Designing a minibinder against methionine sulfoxide reductase MsrA

A lone tryptophan stands out among the tyrosines, cysteines and charged side chains of this site on peptide methionine sulfoxide reductase MsrA, an enzyme that repairs oxidized methionine.

Target sequence: MPYFPSPIPNQIFNQISKAYFASGCFWGTEYHFQRKPGVISTTVGYMGGSVPSPSYPLVCTGTTGHVEAVEVVYDENIVSYEELVRLFFETHNFTQENGQGPDIGSQYLSRIYYTDELQKQMAETYVRILTGLGYDVATEILPAGPFWKAEDYHQHYYSKKNNTPYCHAYRKIF

Starting binder sequence: QSLEEMARLIRGMARELAEIERLAMAAIASGDDSASGRSHIGRLRRNYAKFSRALLENIADYRRAQ

Backbone model:
Amino acid sequence: MPYFPSPIPNQIFNQISKAYFASGCFWGTEYHFQRKPGVISTTVGYMGGSVPSPSYPLVCTGTTGHVEAVEVVYDENIVSYEELVRLFFETHNFTQENGQGPDIGSQYLSRIYYTDELQKQMAETYVRILTGLGYDVATEILPAGPFWKAEDYHQHYYSKKNNTPYCHAYRKIF
Amino acid sequence: QSLEEMARLIRGMARELAEIERLAMAAIASGDDSASGRSHIGRLRRNYAKFSRALLENIADYRRAQ
Repeated sequence: MPYFPSPIPNQIFNQISKAYFASGCFWGTEYHFQRKPGVISTTVGYMGGSVPSPSYPLVCTGTTGHVEAVEVVYDENIVSYEELVRLFFETHNFTQENGQGPDIGSQYLSRIYYTDELQKQMAETYVRILTGLGYDVATEILPAGPFWKAEDYHQHYYSKKNNTPYCHAYRKIF
Repeated sequence: QSLEEMARLIRGMARELAEIERLAMAAIASGDDSASGRSHIGRLRRNYAKFSRALLENIADYRRAQ
């Protein structure tokens, strides 16, 4: 083992990362990520559209270009981006093109928003794996743009209620 | 979840539901009968129905906790 000087400063900063996922209603998306060991925090919000500071009712019009999404802050020493991508695909119907379960509309689309080339390539690898398994993958892989936090009462919805989401059931694939 | 937290959630959801309703009523009143206009109204109606159901569930939870 190295003596006490590990290369701590760069490794500390490189070990805390952000990831962005959309898999329908962000209450359900957040539920699974928030419970994943190694996830430090989750925030529900809107991204992918051009309207700044959108409200939930405005997003519901389908005119903003935004989807409901979750910002996941995680510790790479405990959970990898690859594990988060697997969780993403195992907790929703990624083959549905018009929404998620009963939630129909562009705000409920399946998307991965990557922050760098490594995230992009990992997400694309998993789409190729799923395609090879015979799935018609509807998930879009897009560069992350601005993320707009939703109102406080949307945050941590299922954990505050000690309840489970109606359409984000876990299904082992990998 | 405390009763006060439940009440805050219910009030916030009720405010958002009222705004969704206002937007839906404005879209209907505009008279836009194009495919785009019908799709816009349809999304608002579906989101209204979904959010109303969630609000009613939260009101029921609040009543049981009292």

All structures and binding changes here are computed predictions, not laboratory measurements.

The binder has 66 residues and meets the target with two helices. Helix 1 lies against the target's Tyr56, Pro57 and Tyr153, while helix 2 runs from the target's Thr61 past Trp27 to Lys161. Each variant is made from the running best, initially the starting design, and compared with it. All substitutions are in the binder.

Q: What does N58H, late in helix 2, do to binding?

A: Predicted binding is weaker. Asn58 hydrogen bonds to the target's Tyr157 and Lys161, and a histidine ring may fit poorly there. The variant cannot be placed reliably on the target, so its contacts are unknown. Asn58 stays.

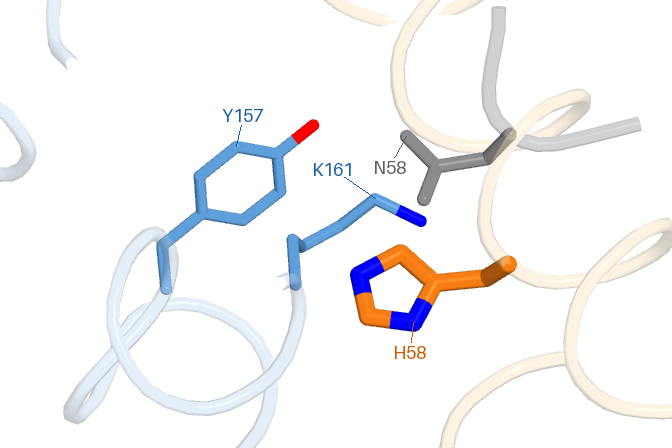
N58H beside target Tyr157 and Lys161, with the old side chain in gray, the new one in orange and target residues in blue. The close-ups each come from a single predicted structure, whose polar contacts are dashed; some don't hold up in repeat predictions, and the text doesn't count them.

Q: How does L9D, in helix 1, fare?

A: Predicted binding is much stronger, and this variant becomes the running best. Leu9 only rests against the target's Tyr153, whereas Asp9 keeps that contact and adds a salt bridge to Lys160. A polar partner for this lysine probably explains the gain. Elsewhere, binder Phe51 trades target Trp27 for Tyr153, and binder Glu16 loses its contact with target Tyr56 and its hydrogen bond to His154.

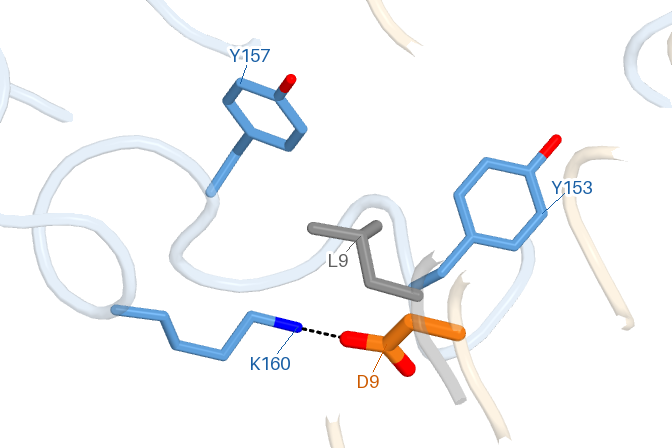
L9D with target Tyr153, Tyr157 and Lys160.

Q: What follows when E16D shortens an acidic side chain in helix 1?

A: The substitution is computed to be favorable and is carried forward. Both acids touch the target's Pro57 and hydrogen bond to Tyr153. Asp16 no longer presses against the target's Glu151, although the two negative charges remain close. The shorter side chain may relieve crowding.

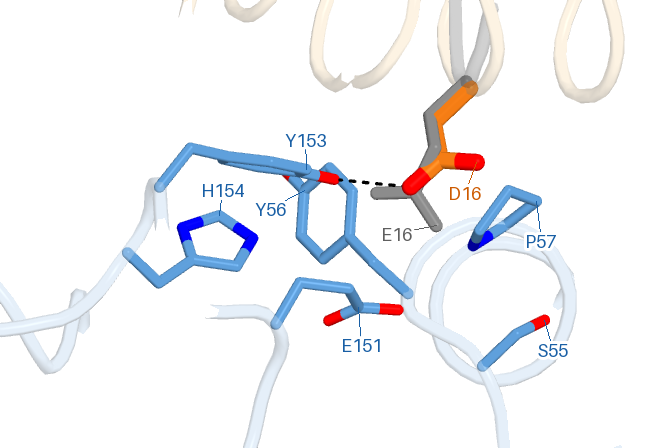
E16D among target Tyr56, Pro57, Glu151, Tyr153 and His154.

Q: Does adding a side chain to helix 1 with G12D matter?

A: Predicted binding is about the same, so Gly12 stays. Glycine only grazes the target's Tyr153, and aspartate makes fuller contact. Extra contact with this ring apparently adds little.

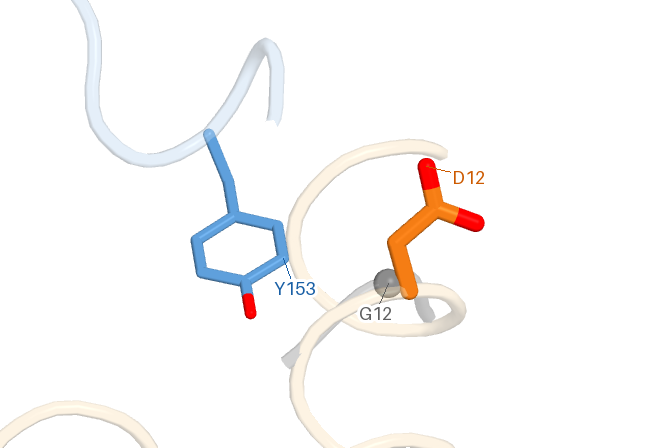
G12D next to target Tyr153.

Q: What is the effect of M25Q+F51L, one substitution in each helix?

A: The pair is computed to be neutral and is not kept. Neither methionine nor glutamine at position 25 makes lasting contact with the target. Leu51 sits against the target's Tyr56 and Tyr153 as Phe51 does, suggesting that a smaller hydrophobic group can serve. Binder Arg43 and Lys50 also pick up target Cys60 and Cys25, respectively.

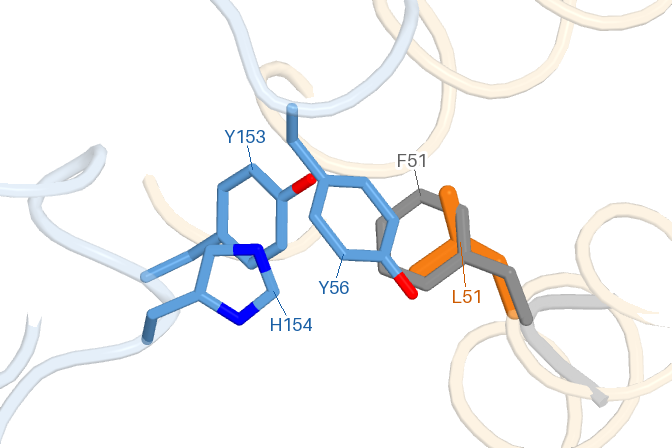
F51L with target Tyr56, Tyr153 and His154.

Q: What happens with two aromatic residues late in helix 2, N58F+D61Y?

A: Predicted binding is much weaker, and the variant is dropped. Asn58's hydrogen bonds to target Tyr157 and Lys161 disappear, as does Asp61's salt bridge to Lys161, and neither ring finds a steady partner. Binder Asn47 also loses its hydrogen bond to the backbone of target Cys60. The lost polar contacts are a likely cause, but this variant cannot separate the two substitutions.

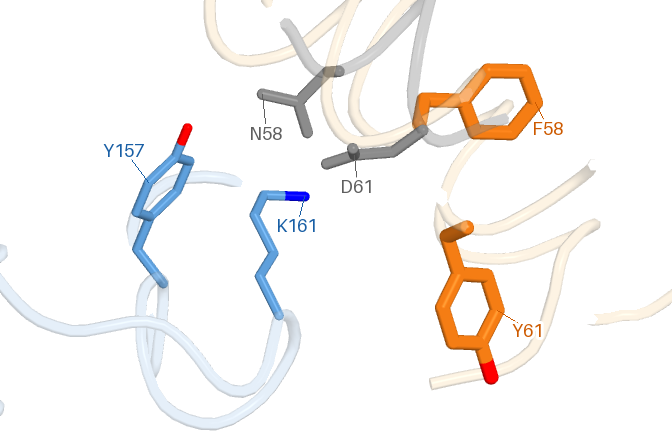
N58F+D61Y with target Tyr157 and Lys161.

Q: And if D61N alone removes a charge from that end of the helix?

A: Predicted binding hardly changes, and Asp61 is retained. The salt bridge to the target's Lys161 gives way to a glancing contact, while binder Gln1 gains a hydrogen bond to that lysine. The bridge seems dispensable when Lys161 has other polar partners.

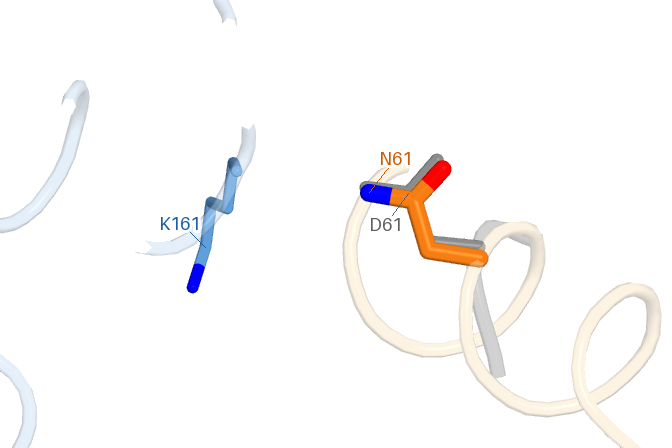
D61N beside target Lys161.

Q: How does D16G+L23F, both in helix 1, compare with the running best?

A: It is computed to be about equal and is set aside. Gly16 gives up the hydrogen bond to target Tyr153 and most contact with Pro57, but also removes a negative charge near Glu151. Phe23 reaches the target's Leu58 and Thr61 as well as Pro57, which Leu23 already touches. Losses and gains may cancel, or both may be small.

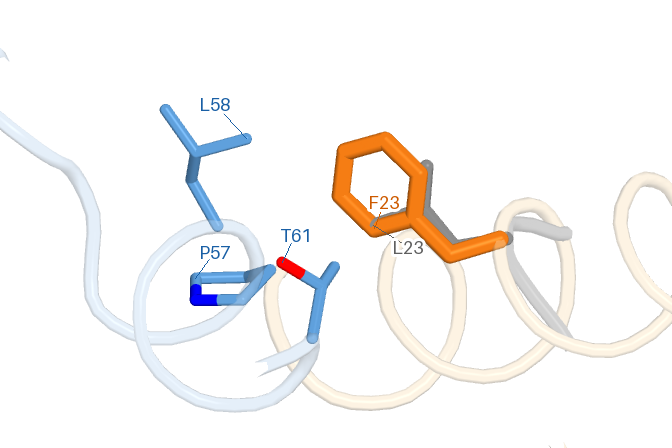
L23F with target Pro57, Leu58 and Thr61.

Q: What does a hydrophobic residue in the middle of helix 1, D16M, do?

A: It is computed to be strongly unfavorable, so Asp16 stays. Met16 still touches the target's Pro57 and Tyr153 but loses the hydrogen bond. New contacts from binder Leu44 to target Cys60 and binder Phe51 to target Trp27 do not compensate. Since the glycine variant also lacks that bond, methionine's length may be an important part of the cost.

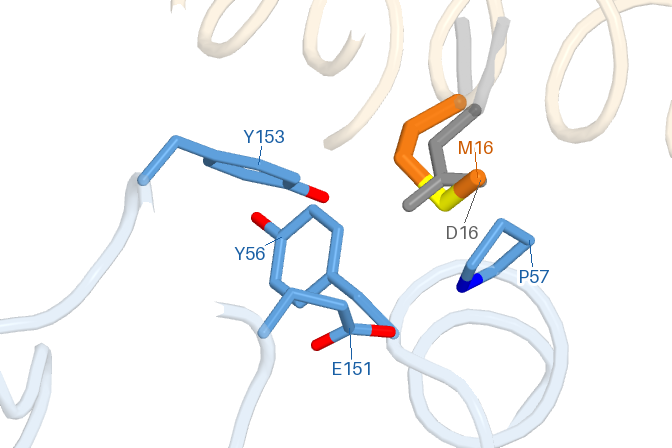
D16M among target Tyr56, Pro57, Glu151 and Tyr153.

Q: What comes of turning an amide into an acid in helix 2 with N58D?

A: Predicted binding holds level, and Asn58 remains. Asp58 keeps the hydrogen bond to target Tyr157 and forms a salt bridge with Lys161, while binder Phe51 regains target Trp27. A small polar group appears to suit this position with or without a charge.

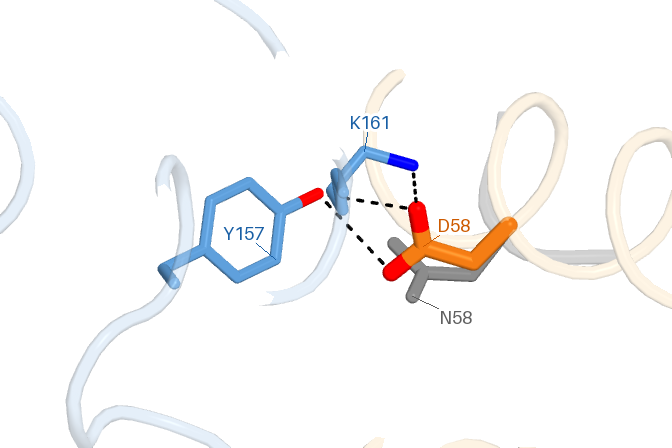
N58D next to target Tyr157 and Lys161.

Q: How does H40T+R43N, early in helix 2, turn out?

A: Predicted binding is stronger, making this the running best. His40 hydrogen bonds to the backbone of target Thr61, and Arg43 touches target Gly62. In the variant, Asn43 takes over that backbone bond and Thr40 rests on target Thr63. Binder Leu44 also gains target Cys60, and binder Arg46 bonds to the backbone of target Ile104. Smaller side chains may let the helix settle against these loops, though neither substitution can be credited alone.

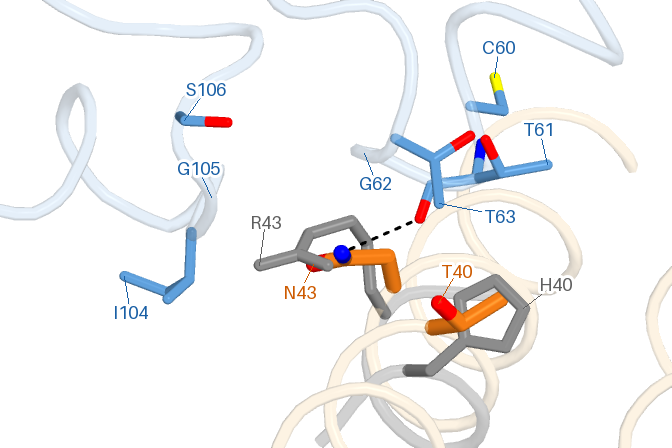
H40T+R43N with target Cys60, Thr61, Gly62, Thr63 and Ile104.

Q: What if N43M+R46L makes this stretch of helix 2 more hydrophobic?

A: The change is computed to be neutral and is not adopted. Both hydrogen bonds to the target backbone, at Thr61 and Ile104, are lost. Met43 instead lies across target Thr61, Gly62 and Gly105, and Leu46 stays against target Ile104. Nonpolar contact may make up for the missing bonds.

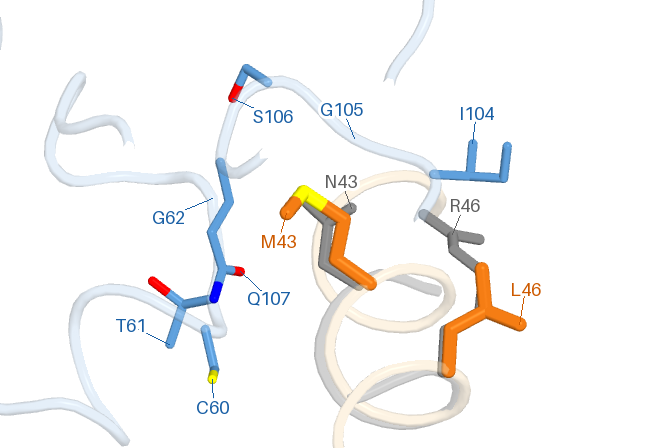
N43M+R46L near target Thr61, Gly62, Ile104 and Gly105.

Q: What does F51L do by itself, in the middle of helix 2?

A: Predicted binding is essentially unchanged, and Phe51 stays. Leu51 keeps the target's Tyr56 but loses Tyr153. Binder Thr40 shifts from target Thr63 to Thr61, and binder Lys50 gains target Cys25. An aromatic ring again seems unnecessary at position 51.

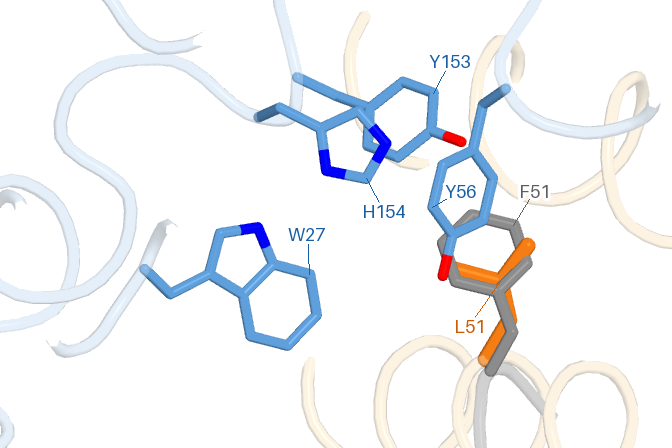
F51L among target Trp27, Tyr56, Tyr153 and His154.

Q: Does L23M, late in helix 1, alter the prediction?

A: It is computed to make no real difference, so Leu23 is kept. Methionine preserves leucine's contact with target Pro57 and extends to Thr61. Covering the proline may be all that is useful here.

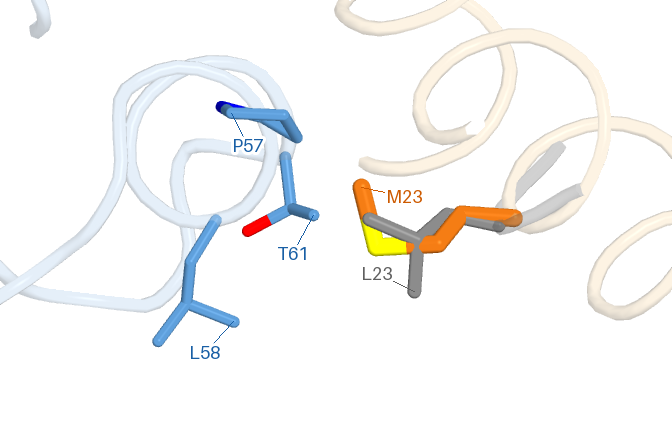
L23M beside target Pro57, Leu58 and Thr61.

Q: How does D9E+N58S, lengthening a side chain in helix 1 and shortening one in helix 2, fare?

A: Predicted binding is similar, and the running best stands. Glu9 reproduces Asp9's contact with target Tyr153 and its salt bridge to Lys160. Ser58 hydrogen bonds to target Lys161 but no longer to Tyr157. Both lysines keep a polar partner, which may explain the tolerance.

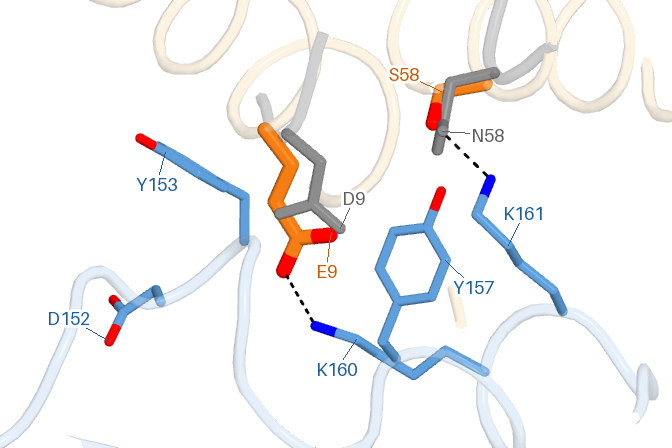
D9E+N58S with target Tyr153, Tyr157, Lys160 and Lys161.

Q: What about L23K+A54Y, a charge in helix 1 and a ring in helix 2?

A: Together they are computed to be neutral, and neither is carried forward. Lys23 keeps target Pro57 and adds Leu58, presumably through its hydrocarbon stem. Tyr54 touches target Trp27, as Ala54 does, and also reaches Tyr166. There seems to be room for larger residues, without an evident reward.

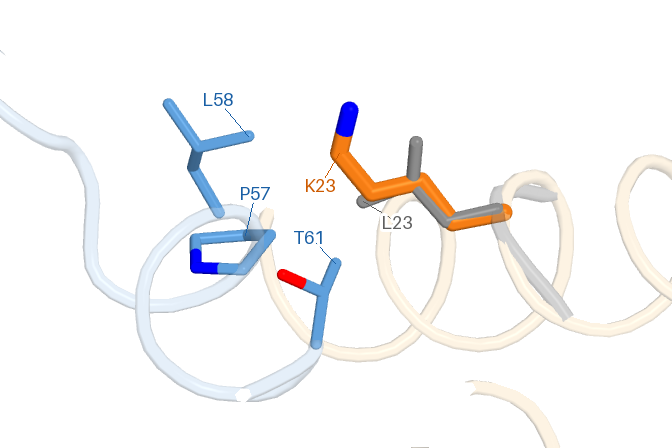
L23K with target Pro57, Leu58 and Thr61.

Q: What is the result of R46M in helix 2?

A: Predicted binding stays about where it is, and Arg46 remains. Arginine lies against the target's Ile104 and bonds to its backbone, whereas methionine touches target Tyr108 instead. As in the Leu46 variant, that backbone bond appears replaceable.

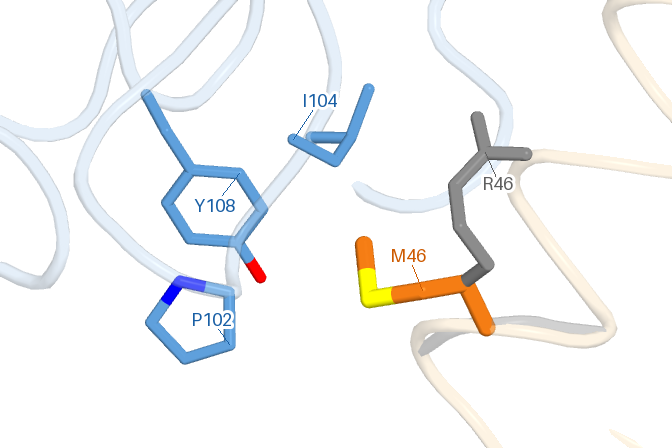
R46M near target Pro102, Ile104 and Tyr108.

Q: How does the binder respond to D9Y+G12N, on neighboring turns of helix 1?

A: The pair is computed to be neutral and is left out. Tyr9 replaces the salt bridge to target Lys160 with a hydrogen bond and touches Asp152 as well as Tyr153. Asn12 meets target Tyr153 more fully than glycine does. This suggests that position 9 benefits from a polar link to the lysine, which need not be charged.

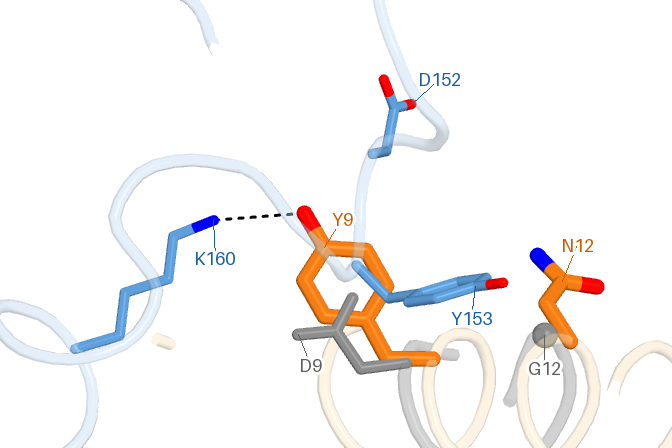
D9Y+G12N with target Asp152, Tyr153 and Lys160.

Q: What does S36E+K50H, both in helix 2, bring?

A: There is no clear change in predicted binding, and the variant is not kept. Position 36 has no persistent target contact with either residue. His50 gives up Lys50's salt bridge to target Asp103 and touches target Tyr166 instead. The contacts do not settle whether the bridge matters little or the new contact offsets its loss.

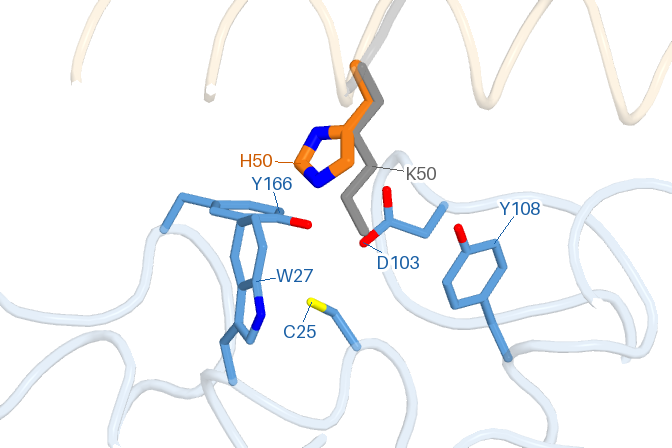
K50H among target Cys25, Trp27, Asp103, Tyr108 and Tyr166.

The best design overall carries L9D+E16D+H40T+R43N. Its predicted binding is much stronger than that of the starting design, and its interface is modelled with confidence.

Final binder sequence: QSLEEMARDIRGMARDLAEIERLAMAAIASGDDSASGRSTIGNLRRNYAKFSRALLENIADYRRAQ

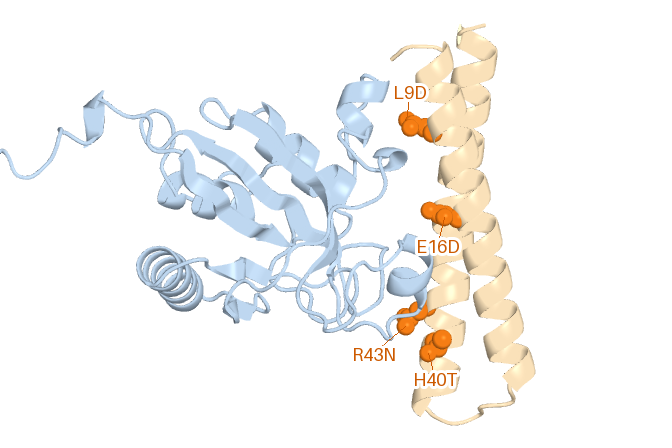
The whole final complex, with the target in pale blue, the binder in pale orange and side chains that differ from the start as orange spheres.

On helix 1, the predictions favor a residue at position 9 that lies against the target's Tyr153 and offers Lys160 a polar partner. Aspartate does this, as do glutamate and tyrosine in paired substitutions. At position 16, near target Pro57, Glu151 and Tyr153, they favor short aspartate over glutamate and strongly over methionine.

On helix 2, they favor the compact polar pair Thr40 and Asn43 against the target's Thr61 to Thr63, and a small polar residue at position 58 facing target Tyr157 and Lys161. Phenylalanine and leucine serve about equally at position 51, against target Tyr56. Binder Ile20 and Leu44 supply hydrophobic contact around target Cys60, and binder Asn47 hydrogen bonds to target Cys60, Gln107 and Tyr108, although no variant tests these three positions.

Binder positions 12, 23, 46, 50 and 54 tolerate the replacements tried, but new contacts there bring no predicted gain. The changes to avoid, by these predictions, are a long hydrophobic side chain at position 16 and rings in place of the small polar residues facing the target's Lys161, particularly at position 58.